Changing a minibinder against acetyl-CoA acetyltransferase

Target, acetyl-CoA acetyltransferase from Paenibacillus farraposensis (possibly one domain of it): MLKVPYIFICEGIKVDKADFSPSNIFDRRIILKSPTFLENISLVIGLIGDKDDDQKEFTVKIRGKIFNASLPPLKYEFKGYDEITIFQGEIDKLPVSEDETIYFEVFFNNKIISQYPVKITLKEV

Starting binder, 90 residues: MRVRWRKYTITEDGEVEEEEEEFEVPIYLPDYGVEYSYPPKDYGGKDAVYYLRARYYHEDELREYEFSTKDEDEFYEKVLELLRELRKLR

This is the structural model for those sequences.
Amino acid sequence: MLKVPYIFICEGIKVDKADFSPSNIFDRRIILKSPTFLENISLVIGLIGDKDDDQKEFTVKIRGKIFNASLPPLKYEFKGYDEITIFQGEIDKLPVSEDETIYFEVFFNNKIISQYPVKITLKEV
Amino acid sequence: MRVRWRKYTITEDGEVEEEEEEFEVPIYLPDYGVEYSYPPKDYGGKDAVYYLRARYYHEDELREYEFSTKDEDEFYEKVLELLRELRKLR
Repeated sequence: MLKVPYIFICEGIKVDKADFSPSNIFDRRIILKSPTFLENISLVIGLIGDKDDDQKEFTVKIRGKIFNASLPPLKYEFKGYDEITIFQGEIDKLPVSEDETIYFEVFFNNKIISQYPVKITLKEV
Repeated sequence: MRVRWRKYTITEDGEVEEEEEEFEVPIYLPDYGVEYSYPPKDYGGKDAVYYLRARYYHEDELREYEFSTKDEDEFYEKVLELLRELRKLR
């Protein structure tokens, strides 16, 4: 069984020794023109699972109002439920085009097990 | 869409190890039959190019749009241009 202690979107991670410090965690963004790109955002996922689980892969999907994107299957080396493995996905240019909620979704065994929403609000000038 | 994927592992010595991969993830717009991709696709062992293709109906006419370039900035500009055209259809 794969579990997701945390999932979020931020602007970056600082790694200093064993310390992980995300910066500017956010769940909403205002855009001033449409369409545009959200640039250089980071998806951070903490995973735990059974080290004896036969399923060794999970998938990440990004779902907007009119688009979908899927990362290829991602390998996970399970270490048990007491040790988190940290993943970071830096996304260079994510298209956004309207008032929408973008969902970042984690799938395991073809089932969604976690998600993180980012609400996009358009305020045209 | 380019995604740089990192996995962070703590060694027995308490140090952080990092593994990194880079994925080029296509974005799919199912309501318009539009596809675009980062990275460039190879063309028979030639230089890779960025590729953008769209087929959609406007006023009951099939419209086709196809574009390729070696210039990443030009490609992003064309993606935004296509998205503007599709927005006009809604």

The site is mostly β-sheet. The binder's first strand pairs with target Ile86 through Asp92 and, with its second strand, covers a hydrophobic patch around target Leu71, Leu74 and Phe87. Its third strand meets target Phe67 and Asn68, and its helix lies over target Pro35 and Phe37.

All structures and outcomes here are computed predictions, untested by experiment. Each design modifies the baseline, meaning the best design so far, and is compared with it.

1. Q: How do Arg6 to Phe, Lys7 to Leu and Leu29 to Phe alter the way the binder recognises the target? A: Predicted recognition worsens. On the first strand, Arg6 and Lys7 give up salt bridges to target Glu90 and Glu77 for nonpolar contacts, while Phe29 reaches target Ile66. The new packing probably fails to repay the lost charge pairing. The starting binder remains the baseline.

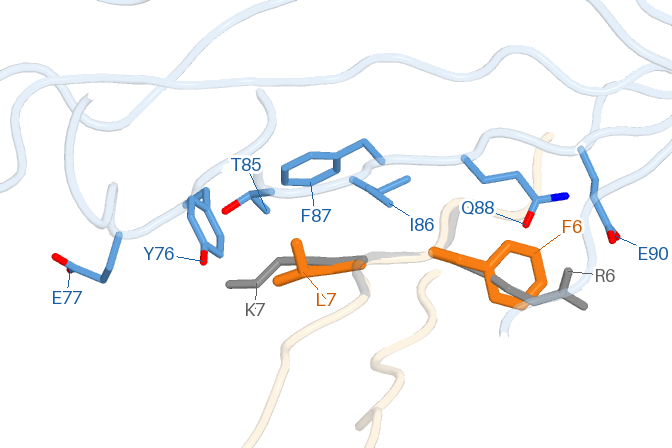
Arg6 to Phe and Lys7 to Leu near target Glu77, Phe87 and Glu90, with old side chains gray, new ones orange and target residues blue. Each close-up shows one of several predicted models, with close polar atoms joined by dashes; the description keeps to bonds found in a majority of the models.

2. Q: Does binding rise after Asp47 to Arg, Asp60 to Gly and Leu86 to Val? A: No, predicted binding stays flat. Neither the loop positions, 47 and 60, nor helix position 86 holds a lasting target contact before or after, which may explain the tolerance. The changes are not kept.

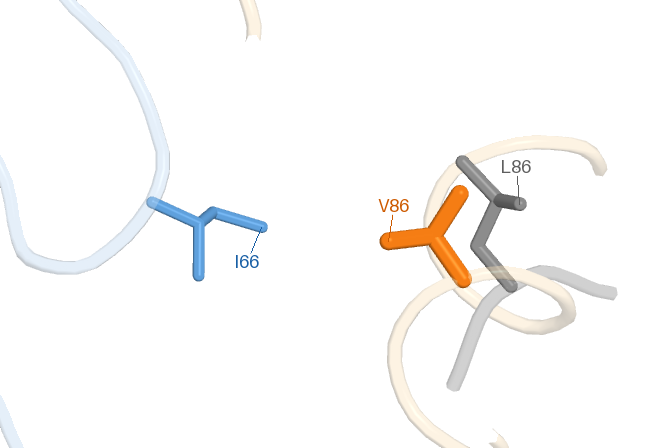
Leu86 to Val near target Ile66.

3. Q: I'm tempted to drop the design with Val3 to Leu, Tyr76 to Ile and Leu80 to Ile. Would that mean missing a better binder? A: No, drop it; predicted binding declines. Leu3 adds contact with target Ile91, but on the helix, position 76 loses its hydrogen bond to target Asp92 and position 80 leaves target Thr36. These losses may outweigh the gain.

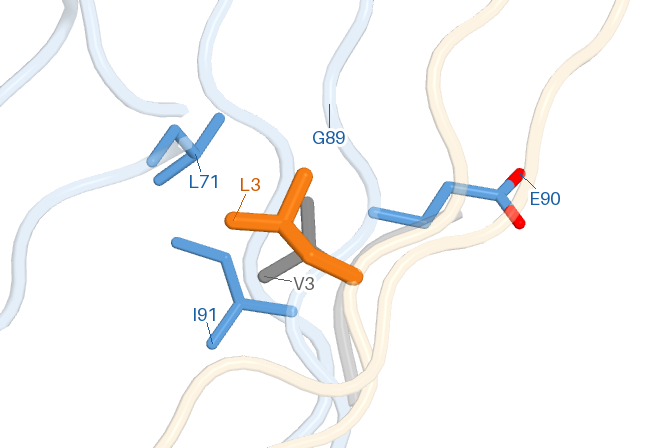
Val3 to Leu beside target Leu71, Gly89 and Ile91.

4. Q: How do Arg2 to Ala, Glu72 to His and Tyr76 to Gln alter recognition? A: Modelled recognition is essentially unchanged. Ala2 keeps the backbone pairing with target Asp92, but the side-chain bonds from binder Arg2 and Tyr76 to that residue disappear. His72 replaces a nearby negative charge with a hydrogen bond to the same aspartate, perhaps compensating. The baseline stays.

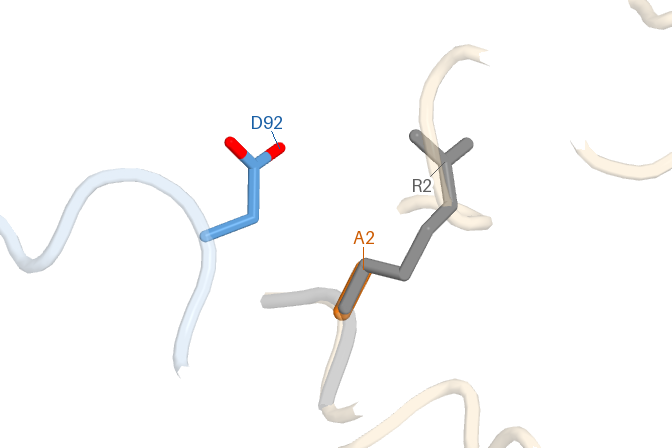
Arg2 to Ala beside target Asp92.

5. Q: Does binding rise after Ile27 to Val, Pro30 to Arg and Pro40 to Ile? A: No, it is predicted to stay level. On the third strand, the smaller Val27 holds target Phe67 but no longer reaches Pro95. In the following loop, Arg30 gains a backbone hydrogen bond to target Ile66, which the proline only grazes. Position 40 stays off the interface. Gain and loss may cancel, and nothing carries forward.

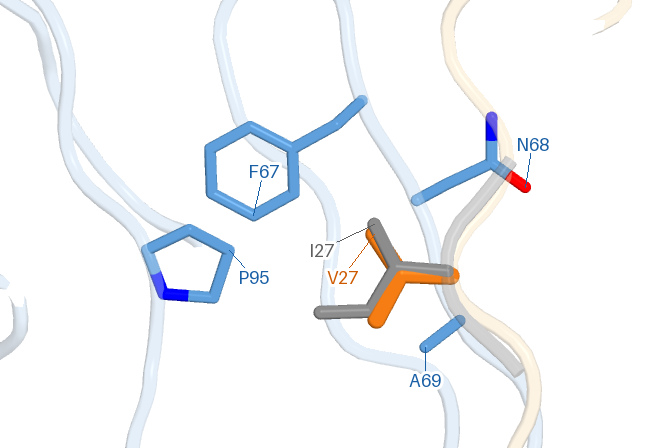
Ile27 to Val near target Phe67 and Pro95.

6. Q: Would discarding Trp5 to Leu, Tyr28 to Leu and Arg84 to Leu mean missing a better binder? A: No, discard them; computed binding declines. From the first strand, Trp5 spreads across target Phe58, Leu71, Leu74 and Phe87 through Gly89, whereas leucine reaches only Leu74 and Phe87. Binder positions 28 and 84 keep their partners, so losing the broad ring is the likeliest cause.

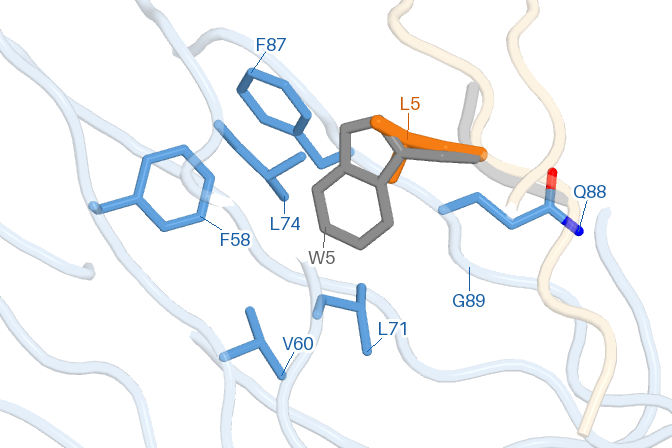
Trp5 to Leu among target Phe58, Leu71, Leu74 and Phe87.

7. Q: What do Val16 to Lys, Leu29 to Arg and Arg87 to Asp do to recognition? A: Predicted recognition is about the same. Second-strand position 16 loses target Ala18 and Phe20, and helix position 87 loses its bonds to target Ser34 and Glu124. Possibly in compensation, Arg29 reaches target Ile66 and binder Gly14 pairs with the backbone of target Ala18. The baseline stands.

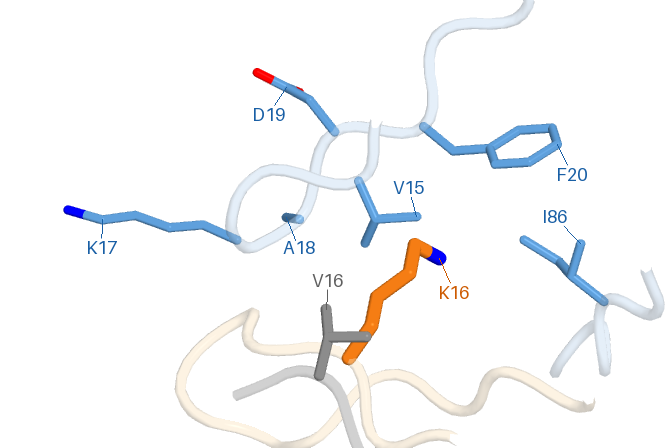
Val16 to Lys near target Val15, Ala18 and Phe20.

8. Q: Does binding rise after Trp5 to Val, Phe23 to Ile and Pro30 to Asn? A: No, it is predicted to fall. Val5 retains only target Leu74, and Ile23 keeps target Pro72 while losing Leu71 and Leu74. Position 30 remains marginal. As in design 6, small aliphatic side chains seem to cover this hydrophobic patch less well than aromatic rings. The changes are set aside.

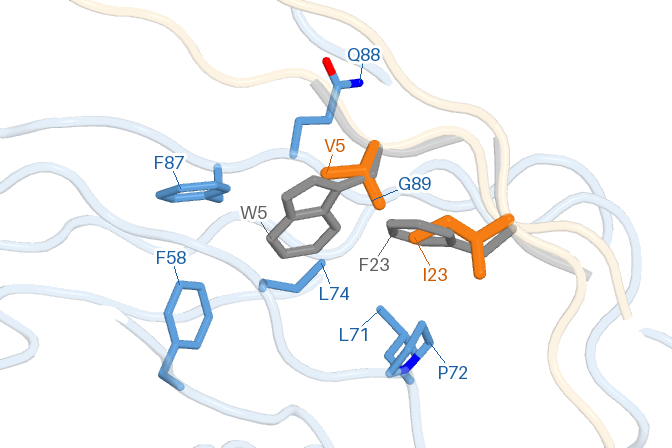
Trp5 to Val and Phe23 to Ile near target Leu71, Pro72, Leu74 and Phe87.

9. Q: I'm tempted to drop Tyr28 to Ser, Leu29 to Ile and Val79 to Ile. Would I miss a better binder? A: Yes, keep them; predicted binding is far better. Ser28 preserves the backbone bond to target Asn68, Ile29 touches target Ile66 as well as Phe67, and Ile79 stays against target Phe37. A β-branched residue at 29 may steady the third strand, and a larger one at 79 may fit more snugly. Still, the contacts explain little, since Phe29 and Arg29 also reach Ile66 in designs that do not improve. All three changes enter the new baseline.

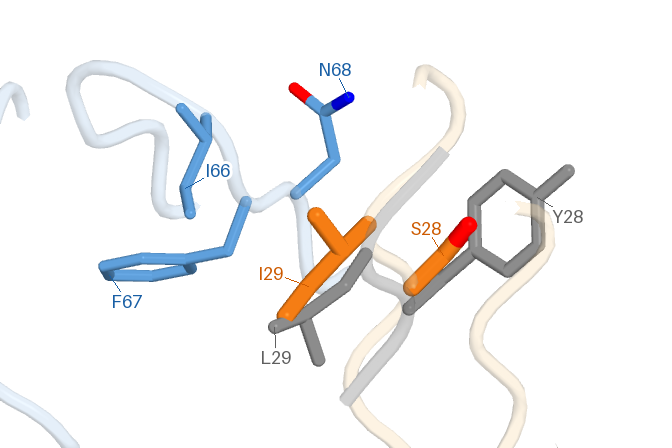
Tyr28 to Ser and Leu29 to Ile beside target Ile66, Phe67 and Asn68.

10. Q: How do Arg2 to Leu, Lys7 to Arg and Leu80 to Val alter recognition? A: Predicted recognition worsens sharply. Both strand positions keep their partners, while the shorter Val80 loses target Thr36 and binder Met1 loses target Ile62. Thinner packing may contribute, though these small shifts hardly account for so large a drop. Design 9 remains the baseline.

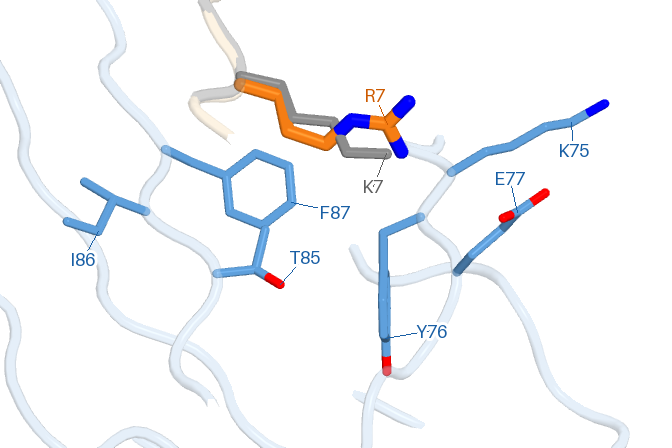
Lys7 to Arg near target Glu77, Thr85 and Phe87.

11. Q: Does binding rise after Val3 to Ile, Lys7 to Ala and Ser28 to Asn? A: No, modelled binding falls. Positions 3 and 28 keep their contacts, but Ala7 touches only target Phe87, where lysine also lies against Thr85. Lysine's long hydrocarbon stem may therefore be useful even without a salt bridge. The baseline holds.

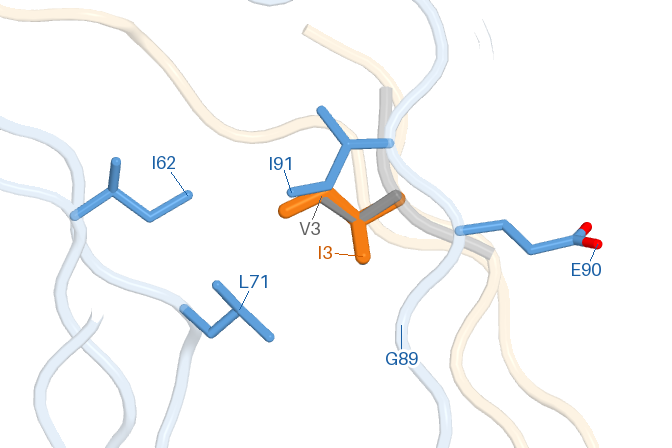
Val3 to Ile beside target Leu71, Gly89 and Ile91.

12. Q: Would leaving out Arg2 to Met, Arg6 to Leu and Tyr36 to Leu cost me a better binder? A: No, leave them out; binding is expected to decline. Backbone pairing survives at 2 and 6, and position 36 is off the interface. Leu6, however, cannot make arginine's side-chain hydrogen bond to target Gln88 or its salt bridge to Glu90. Together with design 1, this suggests that a nonpolar residue suits this polar spot poorly.

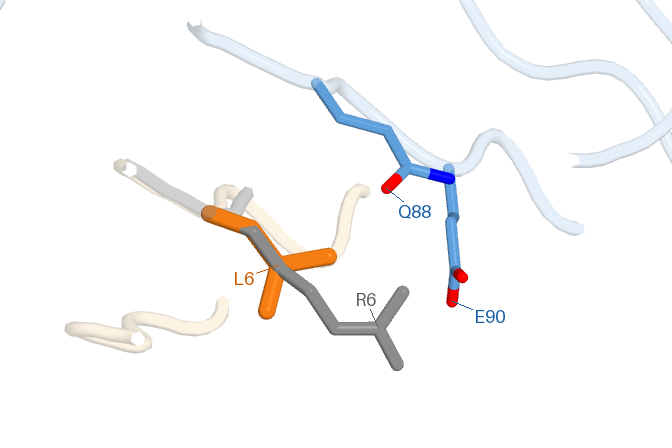
Arg6 to Leu beside target Gln88 and Glu90.

13. Q: How do Glu15 to Asp, Ile27 to Val and Tyr76 to Glu alter recognition? A: Predicted recognition improves. On the helix, Glu76 still rests on target Phe37 and turns simple packing against Lys93 into a salt bridge, despite the target's nearby Glu39. Binder Tyr38 also meets that lysine. These gains plausibly outweigh position 15's lost salt bridge to target Lys17 and position 27's lost contact with target Pro95, though no change is tested alone. This design becomes the baseline.

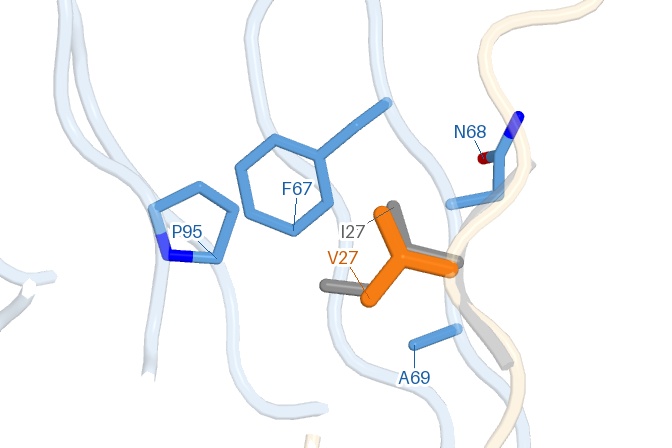
Ile27 to Val beside target Phe67, Ala69 and Pro95.

14. Q: Does binding rise after Lys41 to Ile, Asp42 to Arg and Arg53 to Phe? A: No, computed binding falls. Loop positions 41 and 42 and fifth-strand position 53 have no stable target contact in either version, so direct contacts offer no explanation. Binder Met1 loses target Lys93, hinting at an indirect effect. Design 13 remains the baseline.

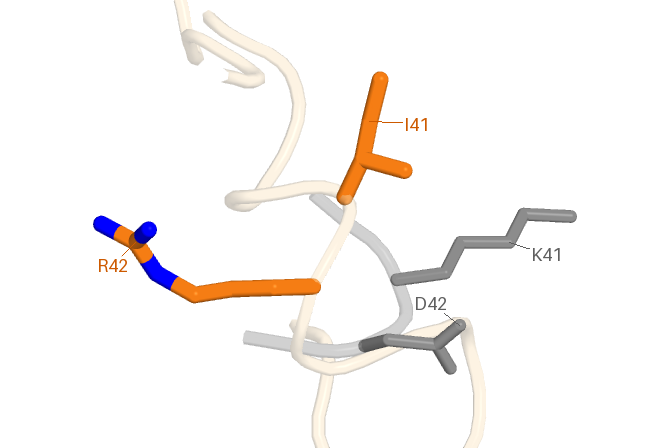
Lys41 to Ile and Asp42 to Arg, with no target residue near enough to show.

15. Q: I'm tempted to drop Ile29 to Leu, Glu72 to Asp and Arg84 to His. Would I miss a better binder? A: No, drop them; predicted binding declines steeply. Leu29 still touches target Ile66 and Phe67, and His84 still touches target Pro35. However, target Lys93 loses binder Met1, Tyr38 and its faint contact with position 72. That loosening may matter, as may undoing design 9's isoleucine, but the effects cannot be separated.

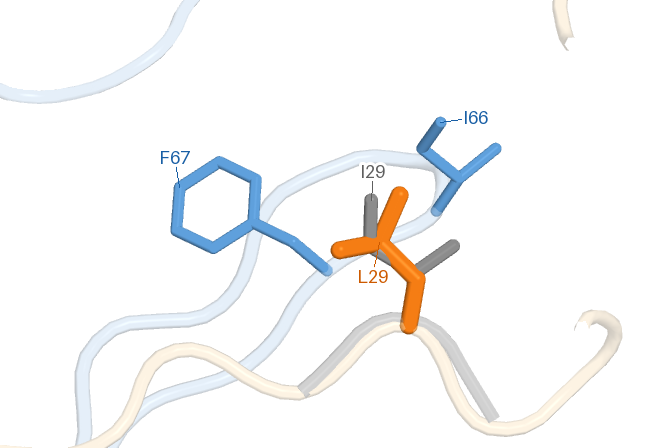
Ile29 to Leu beside target Ile66 and Phe67.

16. Q: What do Ile10 to Phe, Glu76 to Lys and Leu83 to Arg do to recognition? A: Modelled recognition becomes far worse. First-strand Phe10 trades target Ala18 for Val15, Lys17 and Ile86. On the helix, Lys76 loses target Phe37 and Lys93, and Arg83 loses target Pro35. Positive charges probably fit poorly opposite a lysine and a nonpolar surface. The baseline is retained.

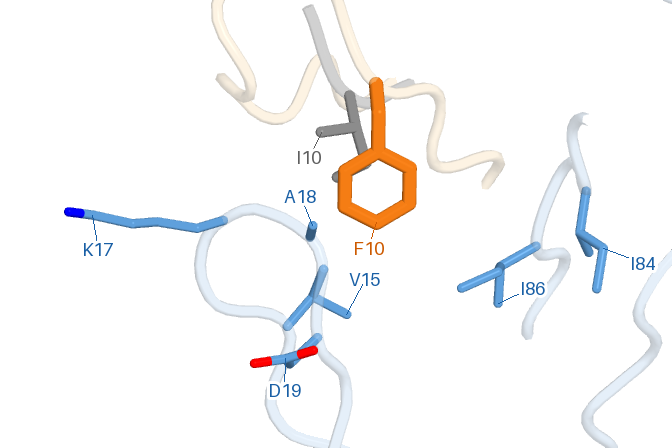
Ile10 to Phe near target Val15, Lys17, Ala18 and Ile86.

17. Q: Does binding rise after Met1 to Tyr, Val25 to Ala and Arg87 to Ser? A: No, predicted binding falls a long way. In the baseline, Met1 nestles among target Ile62, Ile91 and Leu94, Val25 covers target Ala69 and Leu71, and Arg87 bonds to target Ser34, Ser97 and Glu124. The altered binder cannot be placed reliably, so its contacts are unknown. Crowding at 1 and shortened reach at 25 and 87 are possible causes. Nothing is kept.

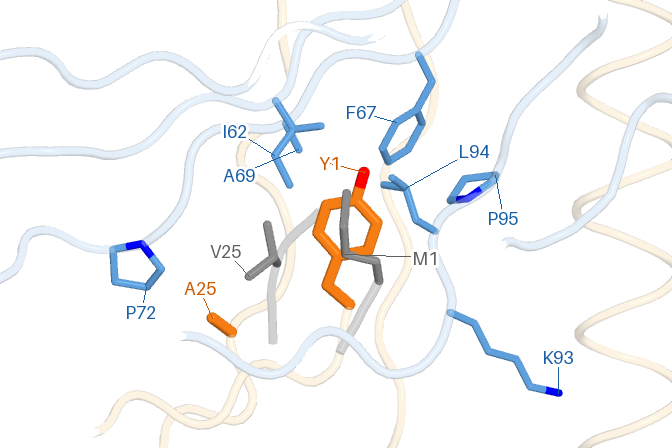
Met1 to Tyr and Val25 to Ala, with target Ile62, Ala69 and Leu94.

18. Q: Would dropping Arg6 to Lys, Val25 to Leu and Tyr38 to Leu mean missing a better binder? A: No, drop them; binding is predicted to decline. Lys6 keeps the salt bridge to target Glu90 but lacks arginine's side-chain hydrogen bond to Gln88. Leu25 adds target Ser70, and Leu38 stays against target Lys93. Charge alone may not suffice at position 6, although the other changes could contribute.

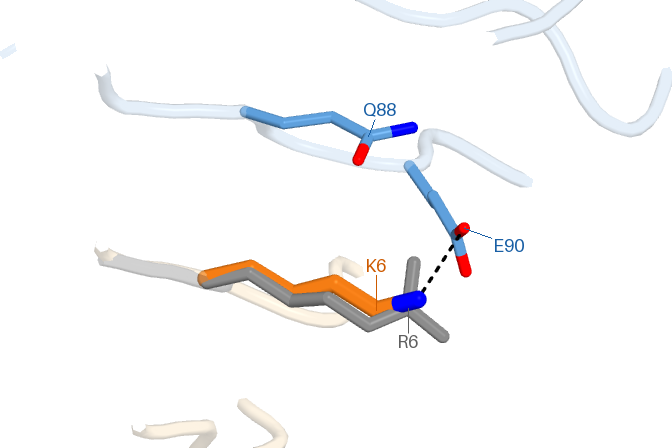
Arg6 to Lys beside target Gln88 and Glu90.

Design 13 is the best overall, with a confidently modelled interface and far better predicted binding than the start. It carries Glu15 to Asp, Ile27 to Val, Tyr28 to Ser, Leu29 to Ile, Tyr76 to Glu and Val79 to Ile.

Its sequence: MRVRWRKYTITEDGDVEEEEEEFEVPVSIPDYGVEYSYPPKDYGGKDAVYYLRARYYHEDELREYEFSTKDEDEFEEKILELLRELRKLR

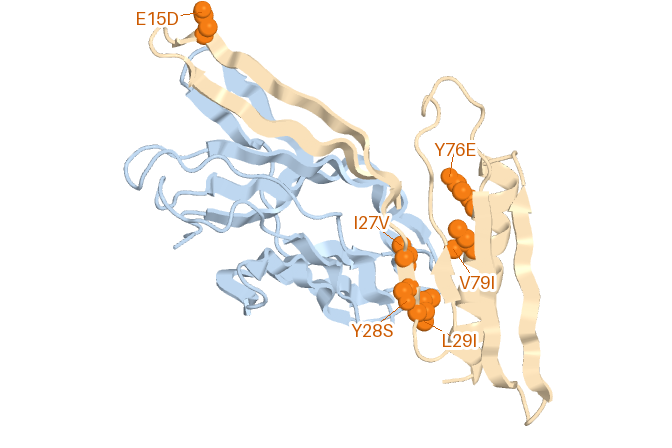
The final complex, with the target pale blue, the binder pale orange and side chains that differ from the start as orange spheres.

Because the changes come in groups, what this target wants at each position is an inference. The predictions favor a first strand paired with target Ile86 through Asp92, with Met1, Val3 and Trp5 covering the hydrophobic surface alongside second-strand Phe23 and Val25. They favor binder Arg6 opposite target Gln88 and Glu90, and a lysine at 7. On the third strand, a small serine suffices for backbone pairing at 28, flanked by Val27 and Ile29 against target Phe67. On the helix, they favor Glu76 facing target Lys93, and nonpolar Ile79, Leu80 and Leu83 over target Pro35 through Phe37.

They argue against shrinking the binder's aromatic rings at 5 and 23, making position 6 nonpolar, or placing positive charges at 76 and 83. Even conservative swaps and changes away from the interface can accompany weaker predicted binding.